Biochemist: The target is an ATP-cone domain-containing protein from Bacteria candidate phyla: MTHVVKASGAIQNYSAEKHRRSIQRSLYAVHVKAAVAHEITDKILHACHSWRENKAEVTTLDLKTFTIKQLTHYDKDAAMVYKKHKDIW

The starting nanobody, numbered sequentially, is: QVQLVETGGGLVQPGGSLKLSCAASGSSISNYIMGWYRQAPGKQRELVATMSTSGLTISEDSVKGRFTISRDNAKNTVYLQMNSLKPEDTAVYYCNADSPDLGGPDYWGQGTQVTVSS

Co-folded model of the target and the binder:
């Protein structure tokens, strides 16, 4: 089980569903259609699972950086929204 | 611990309107990414509209221009104004309070049924 370490120092469990919602928000913000947004999000979560499977902890920044890198492969405008908008995640 | 209670669902004809309310207690909604999700029978729960802690709104494309999320921080309540309703909008609508920063708890209401039928 991967834990998320927030900037405050608080430790929480990683939630794939919260991560999914954050990614979908960025894709919807740039008007990606629902079917495509679901496909992109599933691929990113799968890659995230592989990336984090041997990690006990990741920081919020680690997750954000990983997610931006992944989104850049699929939609650069969504990646920019994710990067610039602290409120989207 | 946040508790969320949805109200305002019901039966409505196509083209009609409804306004859903989500009353929160236990914490201020200003601390969360607030959202409306819906689940039709046999389908996955889907994002409808969300509002960030700073008030940025995002909607799924099929509801754009028809549904509007809003909030009243003084009443600790989030709303979904639903106009030009279609049969495909039929679902249970859930309110969600999502902790920012990809960690921490999220909270769900028990849902309110919206049925759009002639």
């Amino acid at each position: 089980m991967t834990h998320v370490v927030k900037a405050s120092g608080a430790i929480q469990n990683y939630s794939a569903e919260k991560h999914r919602r954050s990614i979908q928000r960025s894709l919807y913000a740039v008007h990606v259609k629902a079917a495509v947004a679901h496909e992109i999000t599933d691929k990113i979560l799968h890659a995230c699972h592989s990336w984090r499977e041997n990690k006990a902890e990741v920081t919020t920044l680690d997750l954000k950086t990983f997610t931006i890198k992944q989104l850049t492969h699929y939609d650069k405008d969504a990646a920019m929204v994710y990067k610039k908008h602290k409120d989207i995640w | 611990q946040v508790q969320l209670v949805e109200t305002g669902g019901g039966l409505v004809q196509p083209g009609g309107s409804l306004k859903l309310s989500c009353a929160a207690s236990g914490s201020s909604i200003s601390n969360y990414i607030m959202g409306w999700y819906r689940q039709a029978p046999g389908k996955q729960r889907e994002l409808v509209a969300t509002m960030s802690t700073s008030g940025l709104t995002i909607s799924e494309d099929s509801v754009k221009g028809r549904f509007t999320i809003s909030r009243d921080n003084a009443k600790n309540t989030v709303y979904l104004q639903m106009n030009s309703l279609k049969p495909e909008d039929t679902a249970v609508y859930y309110c969600n309070a999502d902790s920012p920063d990809l960690g921490g708890p999220d909270y769900w209401g028990q849902g309110t049924q919206v049925t759009v039928s002639s």

Structural biologist: All structures and effects on binding here are computed predictions, not measurements.

Biochemist: What does S52H do in the binder's CDR2, where serine rests against target D87?

Structural biologist: It scores far below the starting design, our baseline. The binder cannot be placed reliably, so I can only suggest that the rigid histidine ring fits poorly here.

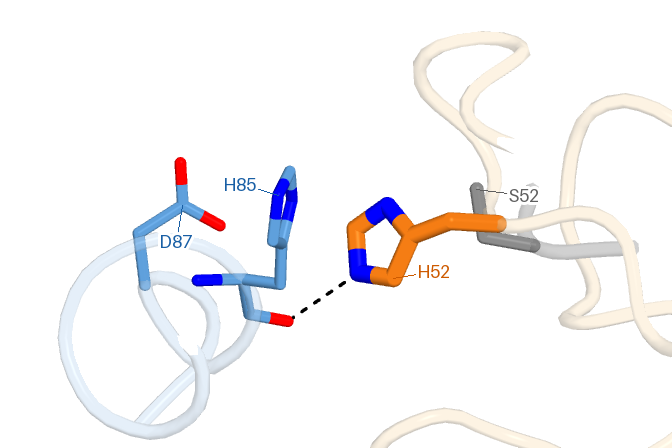
S52H near target H85 and D87, with the old side chain gray, the new one orange and target residues blue. In every panel, a dashed line is a polar contact in that particular model; the text goes by what most predictions agree on, which may be fewer bonds.

Biochemist: And D98M with L102A in CDR3? The aspartate forms salt bridges with target K18, R21 and R25, and the leucine contacts target H19, L63 and W89.

Structural biologist: The pair is predicted to be severely damaging, and the binding position becomes uncertain. Losing either the charge pairing or the hydrophobic bulk could be responsible.

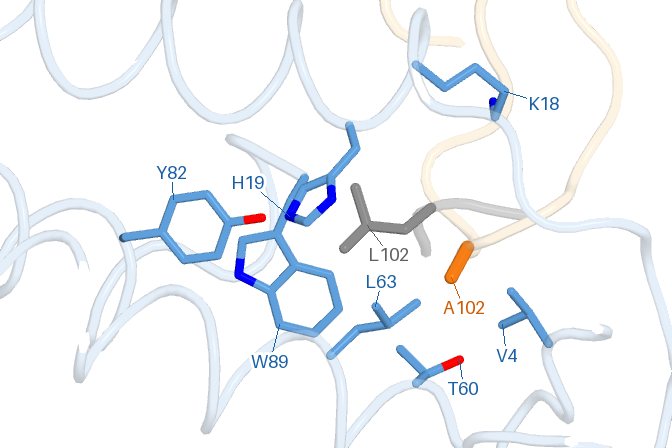
L102A, overlaid on the earlier design's pose, with target H19, L63 and W89.

Biochemist: What about S52N with P100D? The serine lies against target D87, while the CDR3 proline only grazes target K6 and W89.

Structural biologist: This variant scores above the baseline and replaces it. N52 just brushes target H85, and D100 has no consistent partner. However, binder L102 and G104 gain backbone hydrogen bonds with target S15 and N13, respectively. Removing proline may let the loop settle differently, though neither mutation can be credited alone.

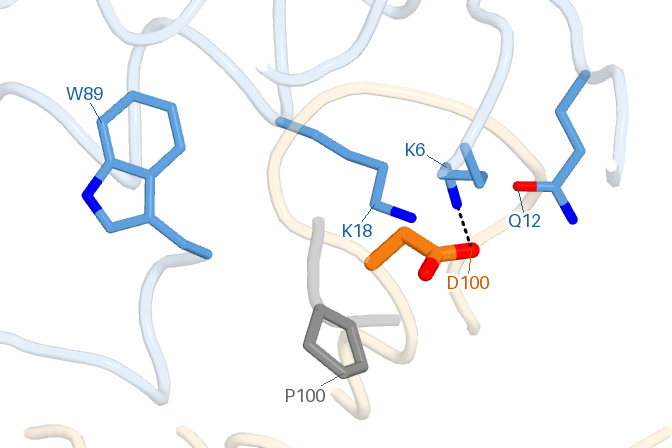
P100D with target K6, Q12, K18 and W89.

Biochemist: In CDR1, I33 leans on target R25. How does I33L fare?

Structural biologist: It scores below the baseline. Leucine still meets R25, but binder G104 loses its backbone bond to target N13. The local contacts don't explain the drop.

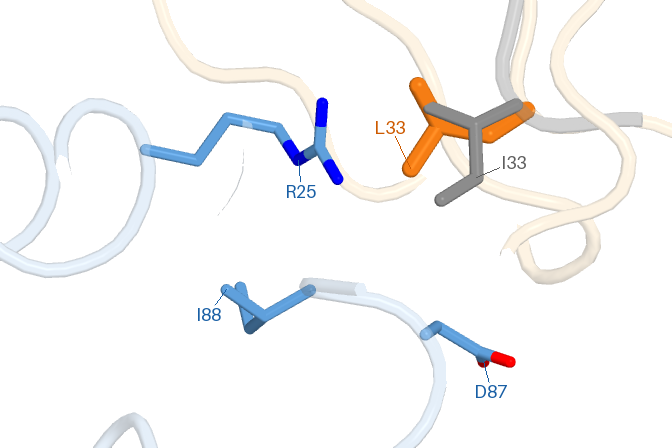
I33L beside target R25, D87 and I88.

Biochemist: What happens with D100N, where the aspartate has no regular partner?

Structural biologist: It is predicted to be tolerated, scoring about level, and we keep D100. Asparagine hydrogen-bonds to target R25, while binder D61 loses its salt bridge with target K33. Negative charge at position 100 seems dispensable in this baseline.

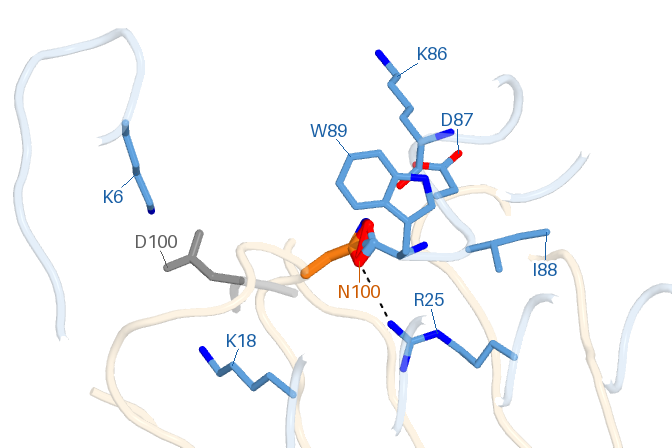
D100N with target K6, K18, R25 and W89.

Biochemist: And L56I? That CDR2 leucine makes no persistent target contact in the baseline.

Structural biologist: The mutation is predicted to be damaging. Isoleucine finds no partner either, and the bond between binder G104 and target N13 disappears. Any effect is presumably indirect.

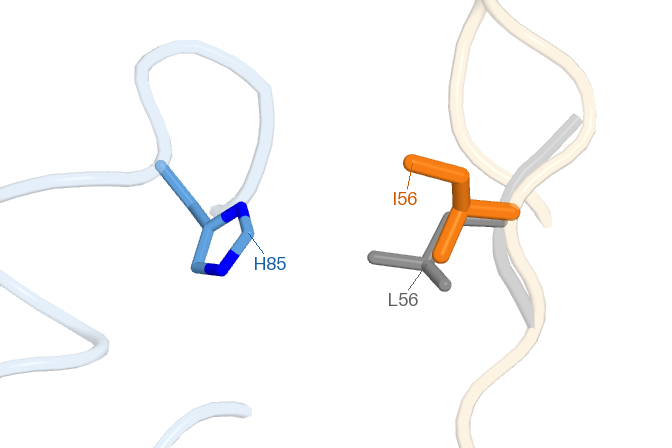
L56I near target H85.

Biochemist: Binder L102 sits against target H19, L63 and K64, with its backbone bonded to target S15. What does L102E do?

Structural biologist: It scores far below the baseline. Glutamate keeps L63 and hydrogen-bonds to target Y82, but loses the other contacts. A carboxylate is costly to strip of water, so it probably suits this partly hydrophobic site poorly.

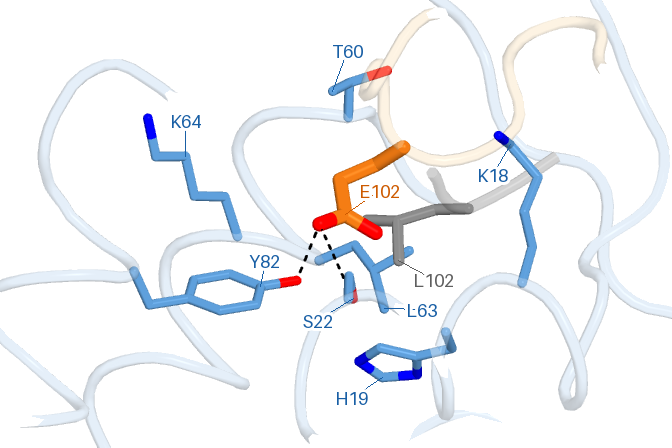
L102E among target H19, L63, K64 and Y82.

Biochemist: Next door, the backbone of binder G103 hydrogen-bonds to target K18. What about G103A?

Structural biologist: That is predicted to be advantageous, and it joins the baseline. The bond remains, and alanine now touches V4 and Q12 on the target's strands. The methyl group likely fills a small space, and may also steady the loop.

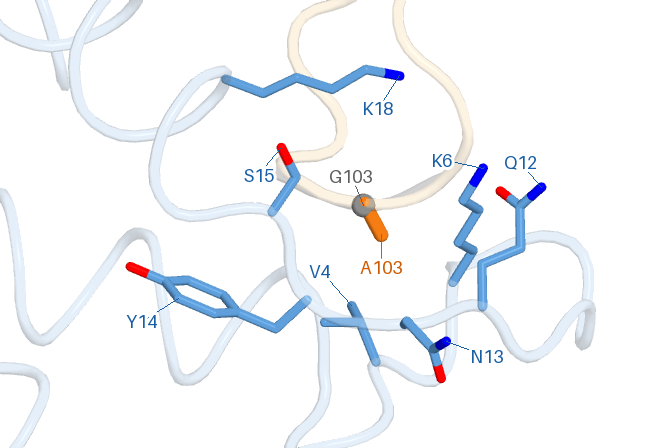
G103A with target V4, Q12 and K18.

Biochemist: D106 in CDR3 forms a salt bridge with target R21. How does D106N compare?

Structural biologist: It scores far below the baseline, with no dependable binding arrangement. Asparagine is nearly the same size but neutral, which suggests that the charge matters here.

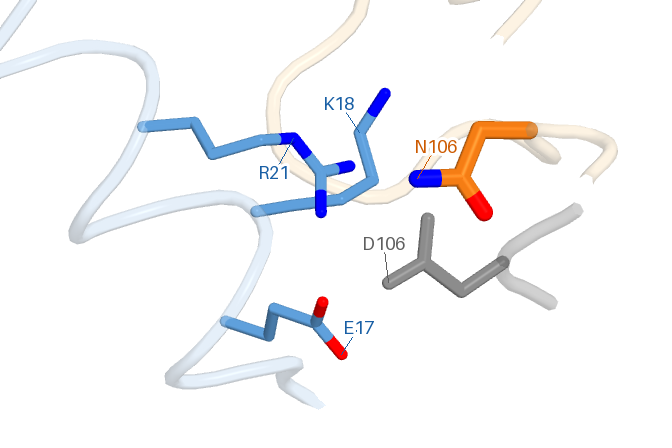
D106N near target E17, K18 and R21.

Biochemist: Take N52S with L102I. Here N52 bonds to the backbone of target D87 and touches target I88, while L102 contacts target H19 and L63 and bonds to the S15 backbone.

Structural biologist: Together they are predicted to be strongly damaging. Serine lies against target W89 instead. Isoleucine retains H19 and L63 but loses the S15 bond, and binder D100 and D101 lose salt bridges with target K64 and K18, respectively. CDR3 may be seated less well, but this variant cannot separate the mutations.

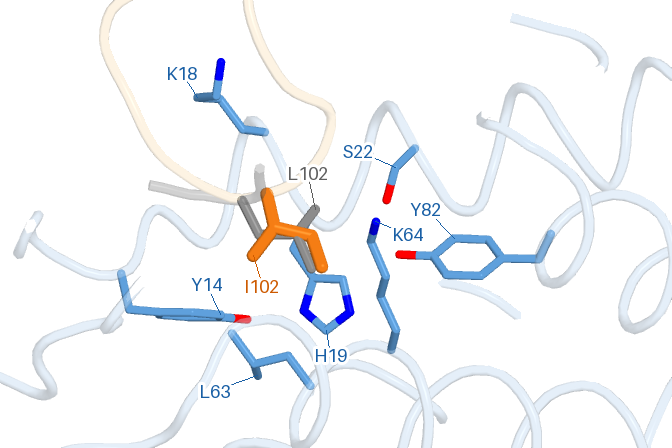
L102I with target H19, L63 and K64.

Biochemist: What of D101E? That binder aspartate lies against target K6 and forms salt bridges with it and target K18.

Structural biologist: It scores below the baseline. Glutamate instead pairs with target K64, touches target S22 and bonds to the backbone of target H19. The charge is unchanged, so the extra length may favor a less suitable loop arrangement.

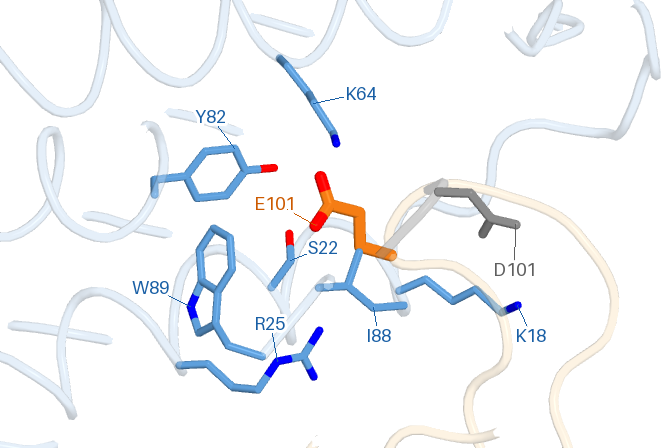
D101E with target K18, S22 and K64.

Biochemist: And G104L, where the binder's glycine makes a backbone hydrogen bond with target N13?

Structural biologist: The predicted damage is large. The backbone bonds to target K18 instead, while binder T50 and E60 lose contact with target R25 and Y28, respectively. Glycine probably allows a close approach or backbone bend that leucine cannot.

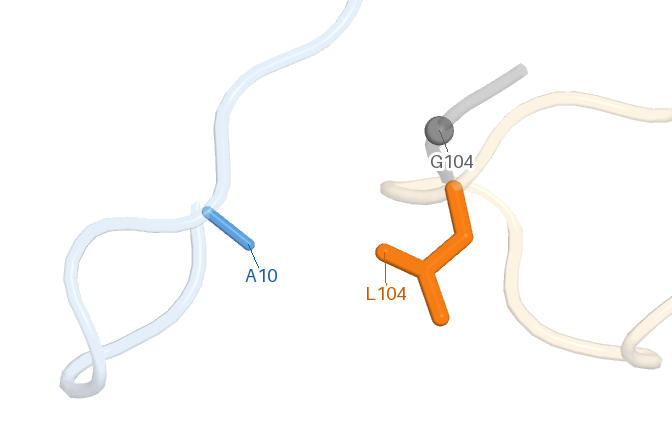
G104L near target A10, with the old binder overlaid on the new pose.

Biochemist: What does L102F do? The leucine still contacts target H19 and L63 and bonds to the S15 backbone.

Structural biologist: It scores above the baseline and is carried forward. Phenylalanine preserves those interactions and also reaches target T60 and K64, while binder D98 gains a salt bridge with target K18. The broad ring likely covers this site between helices more fully without disturbing the backbone bond.

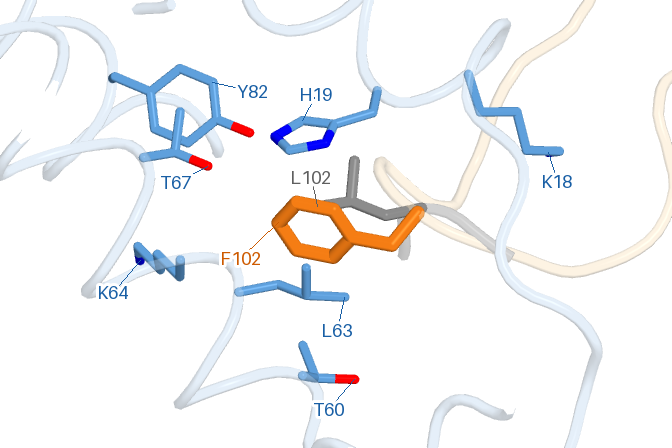
L102F among target H19, T60, L63 and K64.

Biochemist: How about A103F, where the binder's alanine nestles against target V4 and Q12?

Structural biologist: That scores far below the baseline. The residue now touches target L63 and bonds to Q12 through its backbone, while binder D101 loses the backbone bond it makes with target H19 in this baseline. A space that suits a methyl group is probably too small for a ring, forcing the loop to shift.

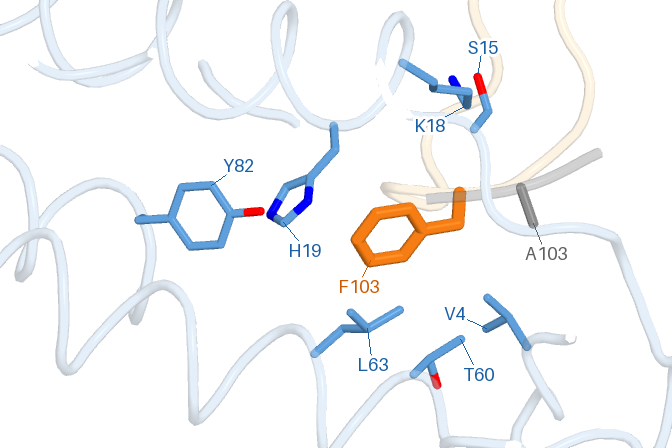
A103F with target V4, H19 and L63.

Biochemist: And F102I? The binder's ring contacts target H19, T60, L63 and K64, and its backbone bonds to target S15.

Structural biologist: This is predicted to be highly damaging. Only H19 and L63 remain as partners. The S15 bond is lost in both variants with isoleucine here, so branching next to the backbone may hinder the fit that leucine and phenylalanine allow. Hydrophobicity alone seems insufficient.

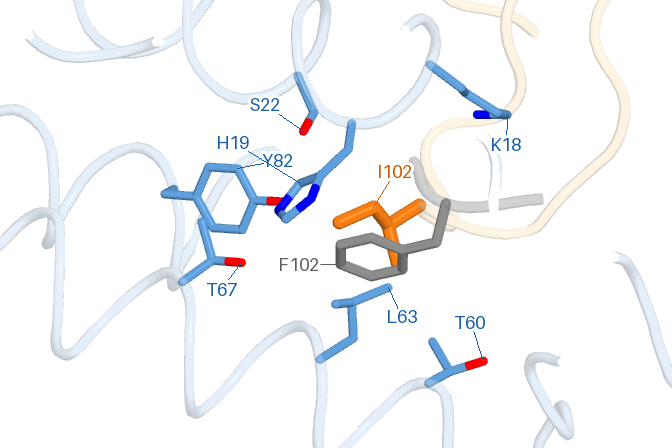
F102I with target H19, T60 and L63.

Biochemist: What about I33D with N52L? Both binder residues now touch target W89, and I33 also meets target R25.

Structural biologist: The pair is predicted to be tolerated, with essentially no change, so the baseline stands. D33 forms a salt bridge with R25 and a hydrogen bond with target H85, which L52 also touches. Meanwhile, binder T50 and I58 lose W89, and binder D98 loses its salt bridge with R25. The gains and losses may cancel.

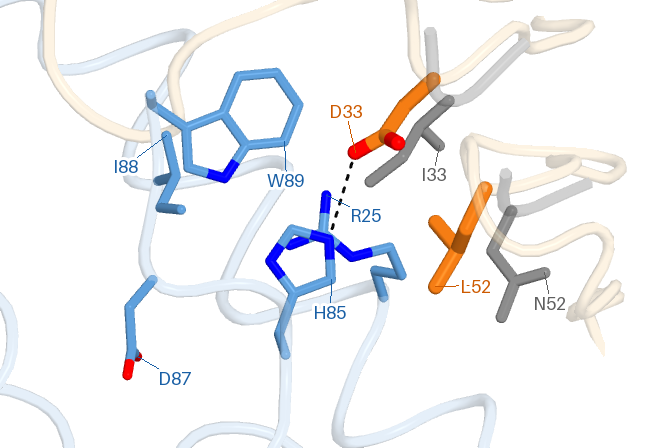
I33D and N52L with target R25, H85 and W89.

Biochemist: Which design comes out best overall?

Structural biologist: The one carrying S52N, P100D, L102F and G103A. It scores far above the start, and its interface is predicted with confidence.

Its sequence is: QVQLVETGGGLVQPGGSLKLSCAASGSSISNYIMGWYRQAPGKQRELVATMNTSGLTISEDSVKGRFTISRDNAKNTVYLQMNSLKPEDTAVYYCNADSDDFAGPDYWGQGTQVTVSS

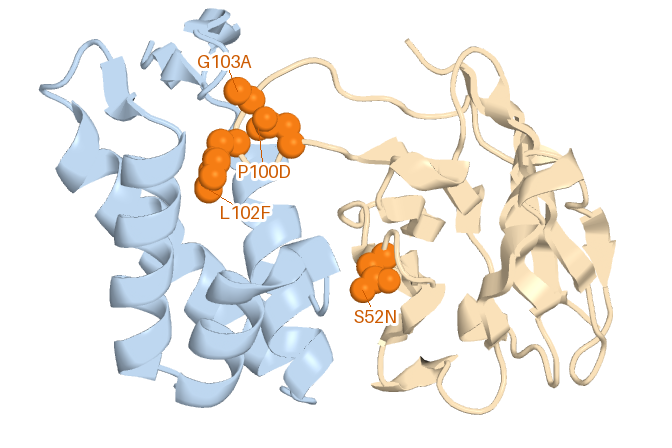
The final complex, with the target pale blue, the binder pale orange and side chains that differ from the start as orange spheres.

Biochemist: So what does this target want from a binder?

Structural biologist: The predictions favor an acidic CDR3 facing the target's basic helix at K18, R21 and R25. Binder D98 pairs with all of these, and D106 needs its charge for R21. Aspartate is preferred over glutamate at 101, whereas 100 accepts asparagine where tested.

Binder position 102 favors phenylalanine against target H19, T60, L63 and K64, with its backbone bonded to target S15. Position 103 favors a small alanine against target V4 and Q12, and 104 is best left as glycine.

Outside CDR3, binder I33, T50, N52 and I58 gather around target W89, while binder L47 and I58 meet target Y28. Binder Y37 and W108 flank target R21, and binder D61 pairs with target K33.

The predictions argue against glutamate or isoleucine at binder position 102, bulky residues at 103 or 104, and histidine at 52. Even I33L and L56I are disfavored, so a conservative mutation is not necessarily harmless.